A nanobody against an Asgard ferredoxin:thioredoxin reductase

A cysteine closing a short Cys-Pro-Cys motif was the landmark of this site on ferredoxin:thioredoxin reductase from the Asgard group. It lay in a loop, with helices and other loops making up the surrounding surface. The binder was a 120-residue nanobody. All structures and binding effects described here were model predictions, and experiments might show something different.

Target sequence: MKEKTAEDVSKYVKQVADKRGWILHPNDDGTLDMLVDGLKDYYNRVGYFNCPCRDSYEDMKFDRDIMCPCDYAQPDIDEFGRCYCALFLDPDFDFKVEIEMIPERRPEEKW

Starting nanobody: QVQLQESGGGLVQAGGSLRLSCAASGSIFAPPRMGWYRQAPGKEREQVAGITSAGTTNYADSVKGRFTISRDNDTVYLQMNSLKPEDTAVYYCAASRNPFATSVESMAYWGQGTQVTVSS

Predicted starting complex, target first:
Amino acid sequence: MKEKTAEDVSKYVKQVADKRGWILHPNDDGTLDMLVDGLKDYYNRVGYFNCPCRDSYEDMKFDRDIMCPCDYAQPDIDEFGRCYCALFLDPDFDFKVEIEMIPERRPEEKW
Amino acid sequence: QVQLQESGGGLVQAGGSLRLSCAASGSIFAPPRMGWYRQAPGKEREQVAGITSAGTTNYADSVKGRFTISRDNDTVYLQMNSLKPEDTAVYYCAASRNPFATSVESMAYWGQGTQVTVSS
């Protein structure tokens, strides 16, 4: 398996955001870098982009719904303006609102 | 996945200082959020201080100016100065993969705790 760099992952998430009509979290305080590093480390460990804010079963069969972009990203962005890890945001996201954790949309049986 | 081990607790007189350490292990990358929490007898566990892997810190009002959280990769420290008897508690290290986690309920990984006792 060829390892990915932070640059590779940054390009990937940008392409996802552009395709879906989302924007990426700003990096003013290093948040984007943290999320990108988490995706990179998961990919280099398990071979897929597991959500950086969720634990992995380390088996794609059980993690398909939380491979980035996860199945819950669009509904969370529609409801809260952001996905669970805040990597992806609504283009109209109000940065004056303090970012807090949002509820987990993943069904409990998959936790 | 992430295992946390605290050290540095003990007995100290009021006005004294202690430095707590917490080592994280078993993670494939440094946890985005780490923090210190405390629980006094008969009270609920509360946040004392938090720090992100990018170095952003926050503190409870009751410890601002007296306590300093810092981080060196997988190890987080709490320098506690000007200790008061009301600081007596079990201190817990905690971590989360979510950089926005701050509440007790949002932290995923916990250490076993270390006792800090401040005598008058």

Residues are numbered sequentially along each chain, without an antibody numbering scheme. At the start, the binder's CDR1 loop lay against target Gly38, Asp41, Tyr42 and Arg45, and its CDR2 against target Gly30 and Met34. Its CDR3 covered target Cys53 and reached Asp55, Ile99 and Met101. In each round, a script made changes to the best nanobody so far, called the parent sequence, and the variant was compared with that parent.

Round 1. The CDR1 changes p.Ile28Val and p.Phe29Gln left predicted affinity about the same, and the parent stayed. Ile28 had rested on target Tyr42 and Arg45, whereas the shorter valine only grazed Arg45. Phe29 had covered target Gly38, Asp41 and Tyr42, of which glutamine kept only Asp41. Binder Asn98 gained a hydrogen bond to the backbone of target Tyr84, so either the lost packing mattered little or it was offset.

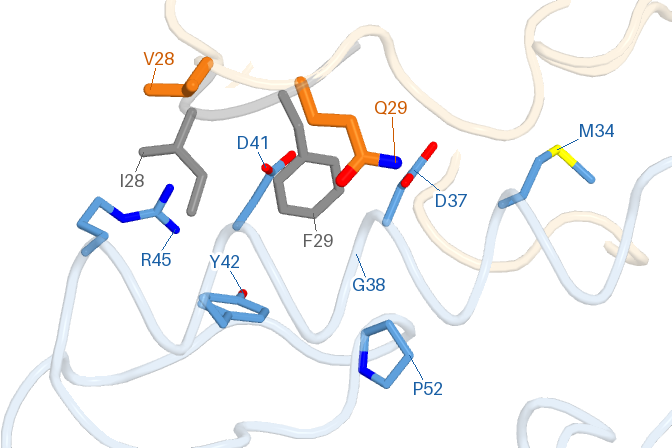
Changes p.Ile28Val and p.Phe29Gln near target Asp41, Tyr42 and Arg45, with old side chains gray, new ones orange and target residues blue. Dashes in these pictures mark polar contacts in a single prediction; some don't hold up in repeat predictions, and the text doesn't count them.

Round 2. In CDR3, p.Ser106Asp was expected to enhance affinity, and this variant became the parent sequence. Serine and aspartate both lay against target Met101, and no new salt bridge appeared. The contacts therefore did not explain the gain.

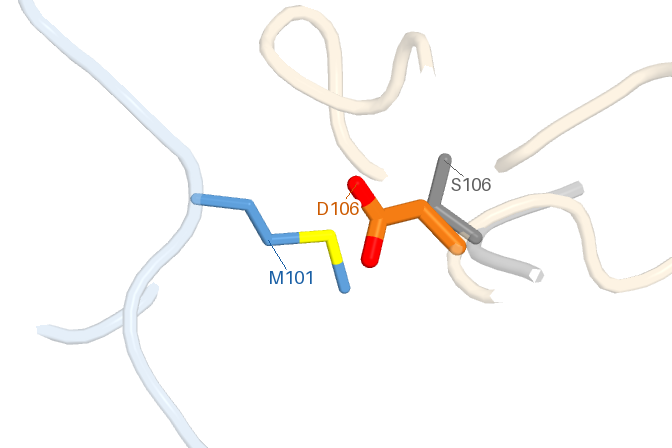
Change p.Ser106Asp beside target Met101.

Round 3. Together, p.Ser53Gln in CDR2 and p.Asn98Leu in CDR3 were predicted to impair binding severely and were discarded. Ser53 had touched target Met34, and Asn98 had sat against target Cys53 and Met101. The variant could not be placed reliably on the target. One change added length and the other removed a polar amide, but their effects could not be separated.

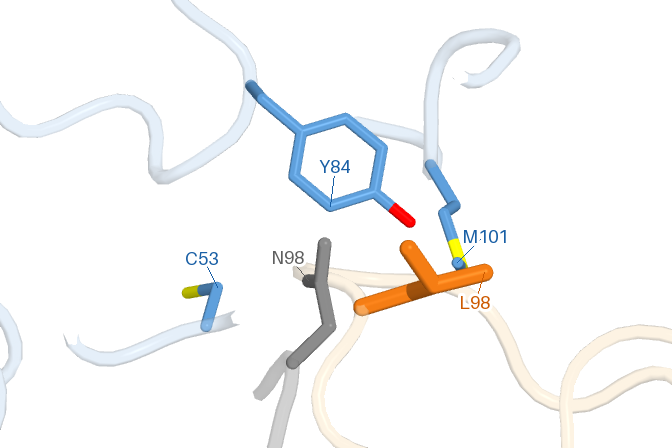
Change p.Asn98Leu laid onto the earlier design's pose, near target Cys53, Tyr84 and Met101.

Round 4. With p.Thr56Ile in CDR2, the predicted effect was neutral, so the parent was retained. Threonine had hardly reached target Asp29, while isoleucine packed against it, although a hydrocarbon offers a carboxylate little. Elsewhere the gains and losses seemed to balance: binder Phe100 picked up target Met101, for example, while binder Gln1 lost its hydrogen bond to the backbone of target Ser56.

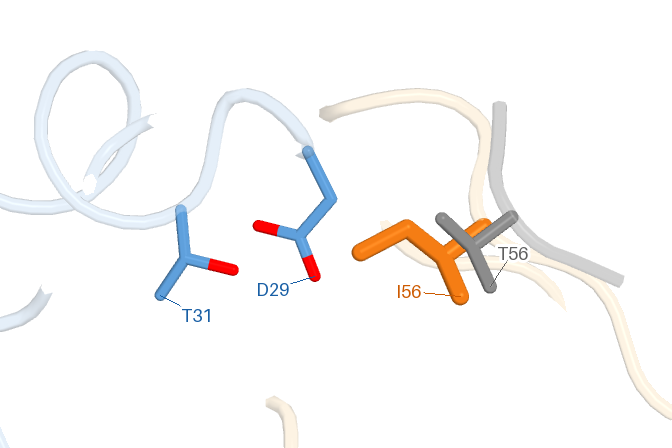
Change p.Thr56Ile near target Asp29 and Thr31.

Round 5. The variant carrying p.Ile28Leu and p.Thr56Arg ranked lower and was dropped. Arg56 formed a salt bridge with target Asp29. However, Leu28 kept only target Arg45, where isoleucine had also touched Asp41 and Tyr42, and binder Ala54 came away from target Met34. Lost packing may have outweighed the charge pair, though neither change was tested alone.

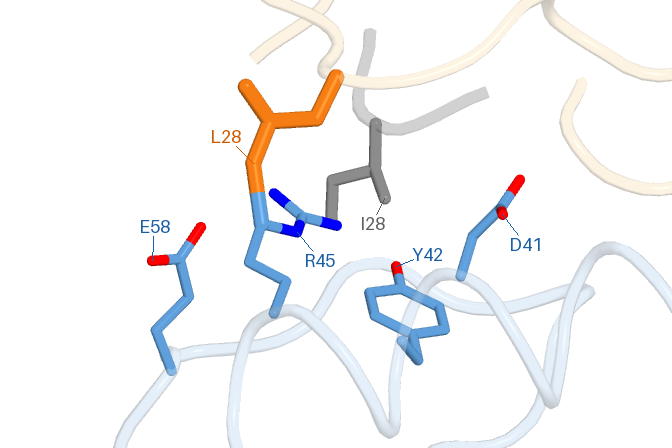
Change p.Ile28Leu near target Asp41, Tyr42, Arg45 and Glu58.

Round 6. The CDR3 pair p.Arg97Ser and p.Phe100His was expected to reduce affinity sharply and was not kept. Arg97 had stretched along target Cys53, Arg54 and Asp55, forming a salt bridge with the last. Phe100 had nestled against target His25, Ala86 and Ile99. No dependable binding arrangement emerged, plausibly because serine was too short to cover the loop, histidine was too polar for its patch, or both.

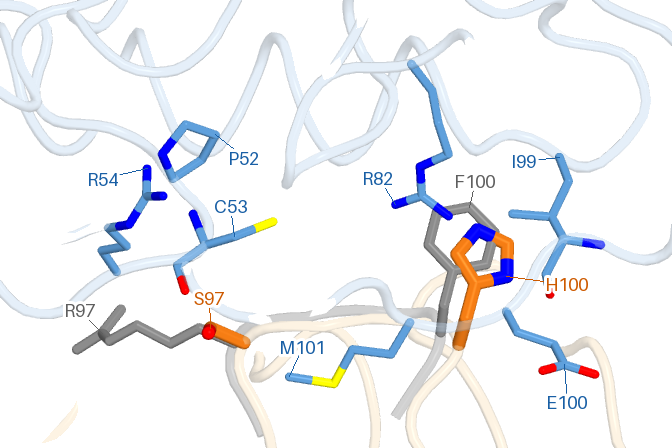
Changes p.Arg97Ser and p.Phe100His laid onto the earlier design's pose, near target Cys53, Arg54, Ile99 and Met101.

Round 7. Combining p.Phe29Leu with p.Asp106Tyr made no clear difference to predicted binding, and the parent stood. Relative to phenylalanine, Leu29 gave up target Gly38 and Pro52, kept Asp41 and Tyr42, and added Arg45. Tyr106 reached target Glu100 as well as Met101. As in round 1, an aromatic ring at binder position 29 appeared dispensable.

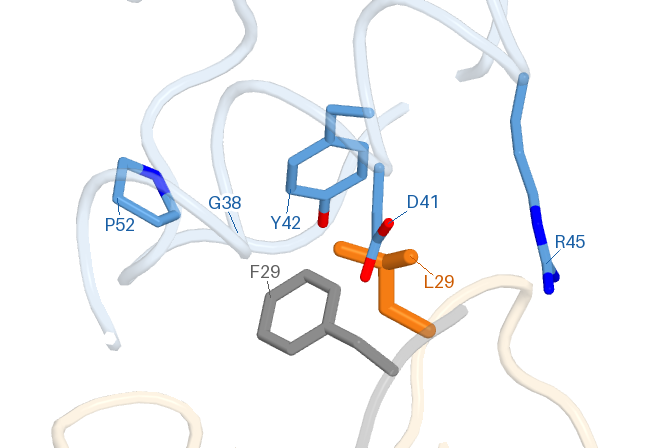
Change p.Phe29Leu near target Gly38, Asp41, Tyr42, Arg45 and Pro52.

Round 8. For p.Ser53Arg the predicted effect was negative, and serine was retained. Arginine still touched target Met34 and added a salt bridge to target Asp37, but its binder neighbors Thr52 and Ala54 both lost Met34. The long side chain may have eased CDR2 off the methionine, at a cost that a charge pair did not repay.

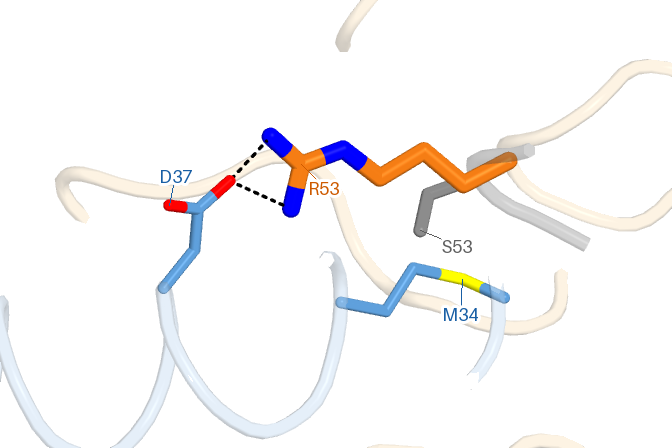
Change p.Ser53Arg beside target Met34 and Asp37.

Round 9. The CDR1 changes p.Phe29Gly and p.Pro32Leu were predicted to improve binding, and both passed into the new parent sequence. Glycine gave up the ring's packing and only brushed target Asp41. Pro32 had scarcely reached target Met34, but leucine settled against both Met34 and Pro52, nonpolar partners suited to its branched side chain. That packing may have helped, as may the backbone freedom of glycine, but the credit belonged to the pair.

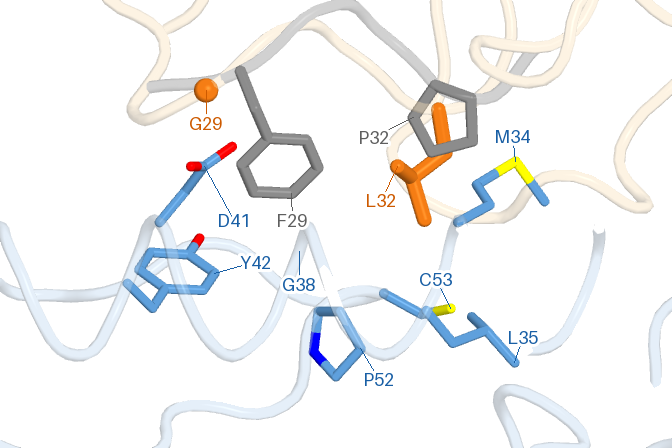
Changes p.Phe29Gly and p.Pro32Leu near target Met34, Asp41, Tyr42 and Pro52.

Round 10. Introducing p.Thr52Glu in CDR2 and p.Pro99Val in CDR3 gave a variant that ranked far lower and was set aside. Thr52 had been at the fringe of target Met34, while Pro99 had lain against target Met34 and Cys53. The variant's position on the target was too uncertain to interpret. A charge near the methionine could have been responsible, as could losing proline's restraint on the loop.

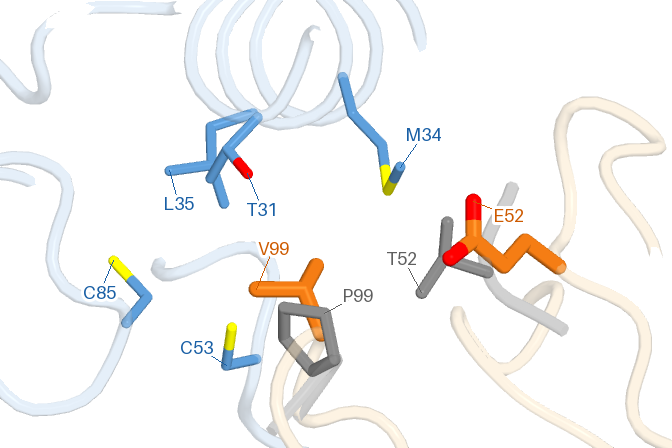
Changes p.Thr52Glu and p.Pro99Val near target Met34, Leu35 and Cys53.

Round 11. On its own, p.Thr52Tyr was expected to reduce affinity greatly, so the parent remained. Threonine had at least skimmed target Met34, but tyrosine found no stable partner. Binder Ala54 lost Met34, and binder Arg97 lost a hydrogen bond it made to target Tyr42 in the parent. The bulky ring probably disturbed how the loops sat.

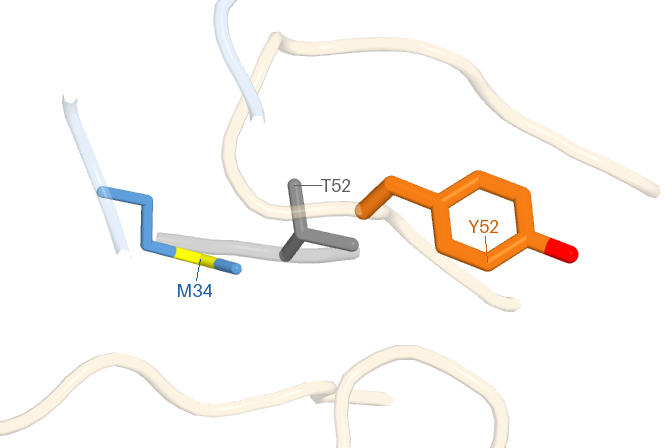
Change p.Thr52Tyr near target Met34.

Round 12. The single change p.Asn98Lys had a strongly negative predicted effect and went no further. Asparagine had lain against target Met101, whereas the lysine variant had no well-defined placement. As with leucine in round 3, a small amide had been removed, suggesting that its size or hydrogen bonding mattered here.

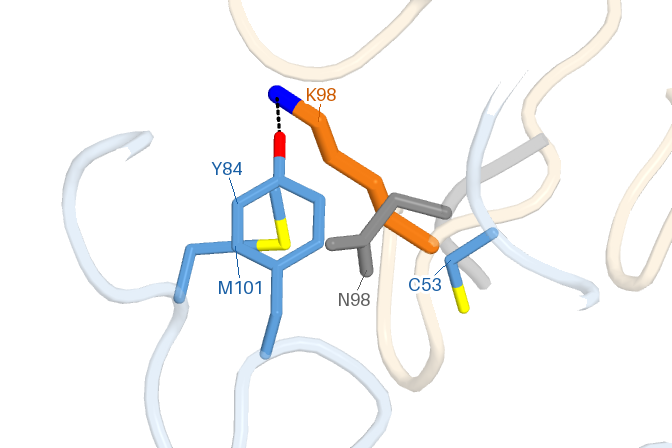
Change p.Asn98Lys near target Cys53, Tyr84 and Met101.

Round 13. Pairing p.Ala54Leu in CDR2 with p.Arg97Tyr was predicted to impair binding markedly, and neither was adopted. Alanine had fitted against target Gly30 and Met34, while leucine lay against Asp33, Met34 and Asp37, placing a greasy group beside acids. Tyr97 still covered target Cys53, Arg54 and Asp55 and hydrogen-bonded to Asp55, but lost Tyr42. Binder Ser53 also left target Met34, and binder Leu32 left target Pro52, hinting that the interface had shifted.

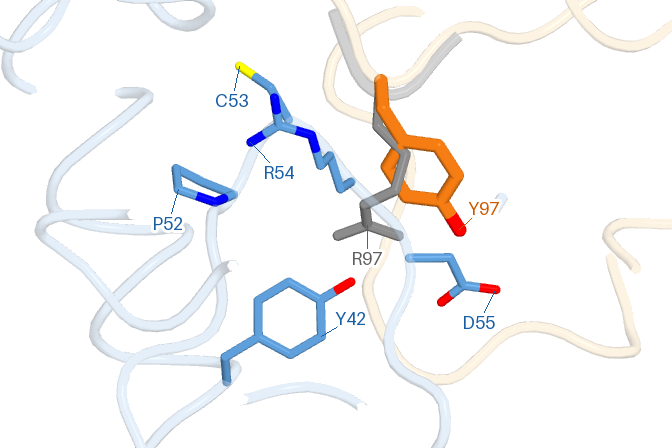
Change p.Arg97Tyr near target Tyr42, Cys53, Arg54 and Asp55.

Round 14. With p.Thr56Lys and p.Arg97Phe, the variant ranked higher and became the parent sequence. Lysine turned a marginal contact with target Asp29 into a salt bridge. Phenylalanine lost arginine's hydrogen bond to target Tyr42 but kept its packing along Cys53, Arg54 and Asp55, so a positive charge was apparently unnecessary there. The backbones of binder Ile28 and Gly29 gained hydrogen bonds to target Asp55, while binder Tyr109 lost one. Neither change was isolated, but the similarity of phenylalanine and tyrosine cast suspicion on Leu54 in round 13.

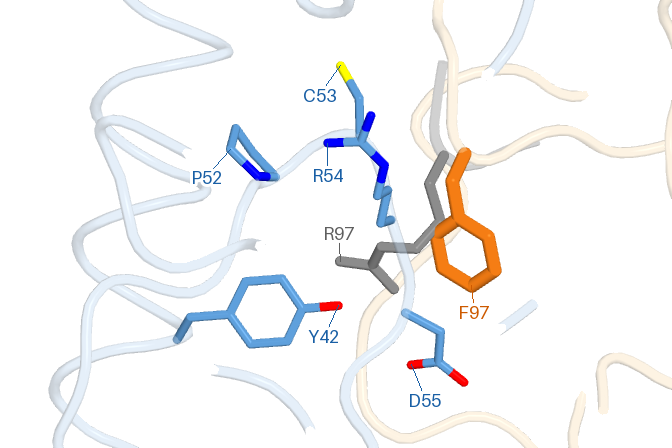
Change p.Arg97Phe near target Tyr42, Cys53, Arg54 and Asp55.

Round 15. The predicted effect of p.Ala54Pro was strongly negative, and alanine stayed. Both residues touched target Met34, but in the variant binder Ile28 lost target Arg45 and binder Phe100 lost target Glu100. The local contact did not account for so large a drop. Proline's constrained backbone may have distorted CDR2.

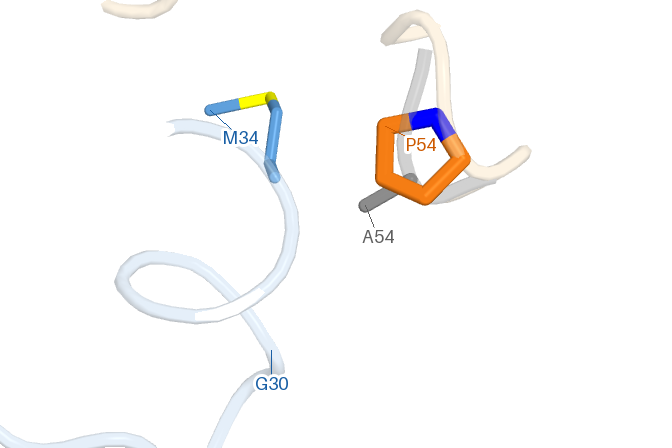
Change p.Ala54Pro beside target Gly30 and Met34.

Round 16. Making p.Arg33Met in CDR1 together with p.Lys56Ile was expected to reduce affinity drastically, and the parent was kept. No trustworthy complex was obtained. Isoleucine could not preserve the salt bridge to target Asp29, yet it had been tolerated in round 4 on an earlier parent. Arg33 had no persistent target contact, so it may have supported the binder's own loops, a possibility this pair could not settle.

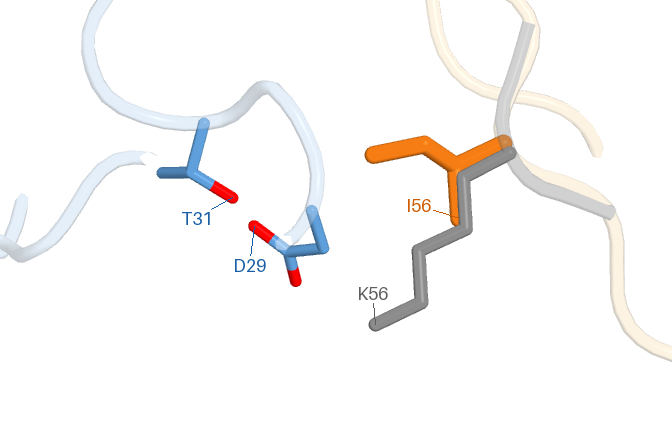
Change p.Lys56Ile laid onto the earlier design's pose, near target Asp29 and Thr31.

Round 17. The combination of p.Leu32Phe and p.Asp106Tyr ranked far lower and was abandoned. Phe32 added target Leu35 and Gly38 to leucine's partners, Met34, Pro52 and Cys53, and Tyr106 again added target Glu100 to Met101. Meanwhile, hydrogen bonds were lost between binder Gly29 and target Asp55, and between binder Asn98 and target Tyr84. Since Tyr106 had been tolerated in round 7, crowding by Phe32 was the likelier cause, though unproven.

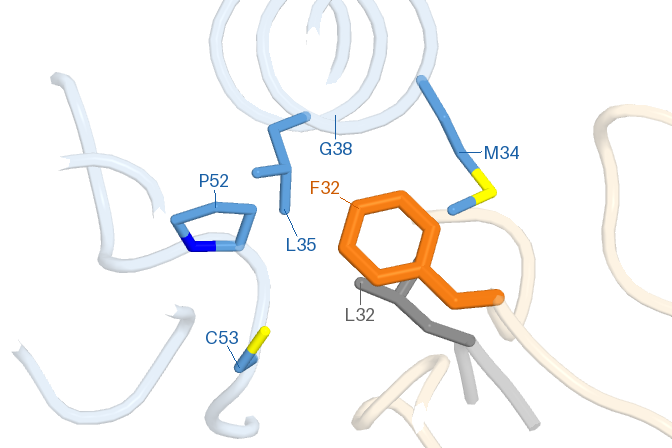
Change p.Leu32Phe near target Met34, Leu35, Gly38, Pro52 and Cys53.

Round 18. By itself, p.Phe97Ile was predicted to impair binding severely and was rejected. Phenylalanine had spanned target Cys53, Arg54 and Asp55, but the isoleucine variant could not be positioned with confidence. Hydrophobicity alone seemed insufficient. Arginine and phenylalanine both offer reach and a flat face, which isoleucine and serine lack.

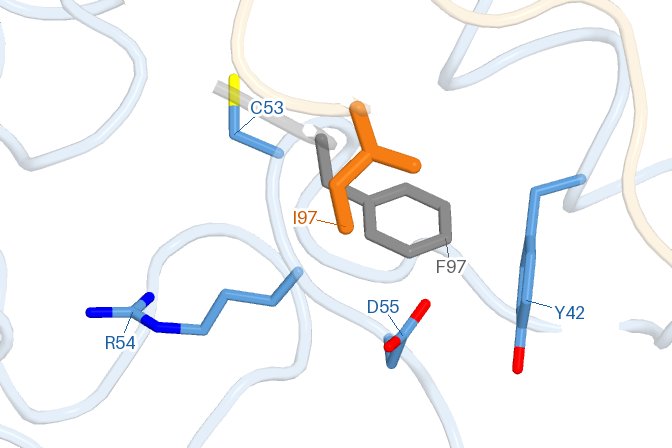
Change p.Phe97Ile near target Tyr42, Cys53, Arg54 and Asp55.

Round 19. For p.Asn98Tyr with p.Phe100Ile, the predicted effect was heavily negative, leaving the parent in place. Asn98 had hydrogen-bonded to the backbone of target Tyr84 and touched Met101, while Phe100 had covered target Ala86, Ile99, Glu100 and Met101. The variant yielded no convincing complex. This echoed the earlier replacements at both positions, although the blame could not be divided.

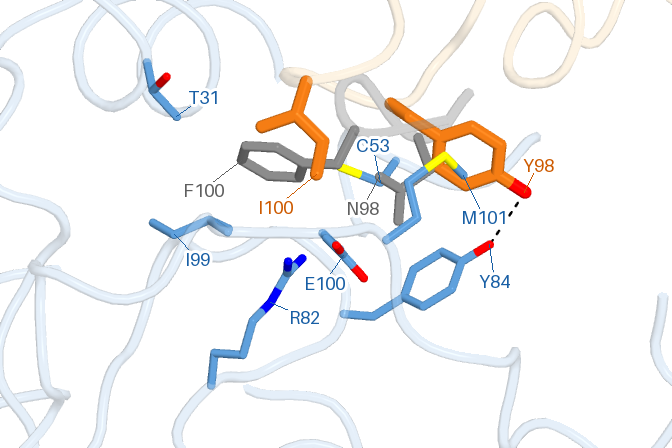
Changes p.Asn98Tyr and p.Phe100Ile near target Cys53, Tyr84, Ile99 and Met101.

The best design overall came from round 14 and carried p.Phe29Gly, p.Pro32Leu, p.Thr56Lys, p.Arg97Phe and p.Ser106Asp. It ranked far higher than the starting nanobody, and its interface was predicted with confidence.

Final nanobody: QVQLQESGGGLVQAGGSLRLSCAASGSIGAPLRMGWYRQAPGKEREQVAGITSAGKTNYADSVKGRFTISRDNDTVYLQMNSLKPEDTAVYYCAASFNPFATSVEDMAYWGQGTQVTVSS

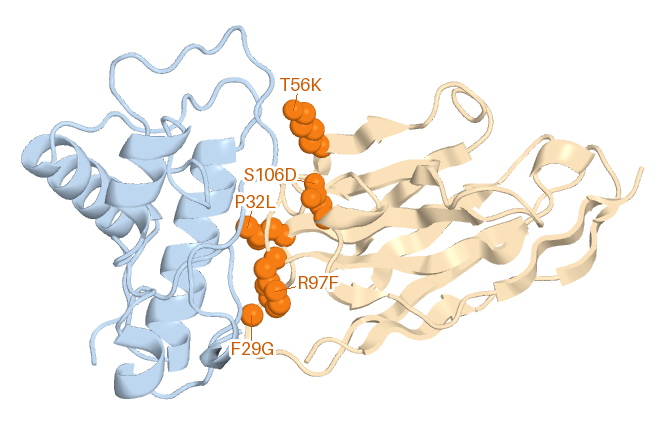
The whole final complex, with the target pale blue, the binder pale orange and side chains that differ from the start shown as orange spheres.

The predictions favored an interface carried by CDR3 across target Cys53 and its surroundings. Binder position 97 suited a long, flat side chain over target Cys53, Arg54 and Asp55, with phenylalanine in the best design. Position 98 suited asparagine, which hydrogen-bonded to the backbone of target Tyr84. Binder Pro99 lay against target Met34 and Cys53, and binder Phe100 against target Ala86, Ile99 and Met101. Both appeared worth keeping, although they were only replaced alongside other changes.

Around target Met34, the predictions favored leucine at binder position 32, introduced with glycine at 29, and small residues at 52 to 54. At the edges they favored aspartate at 106 and, together with Phe97, lysine at 56 facing target Asp29. They argued against bulk or proline at 52 to 54, short or branched side chains at 97, and replacing Asn98, and more tentatively against a ring at 32 or removing Arg33. Extra packing or a new salt bridge did not improve predicted binding when it came at the expense of the existing fit.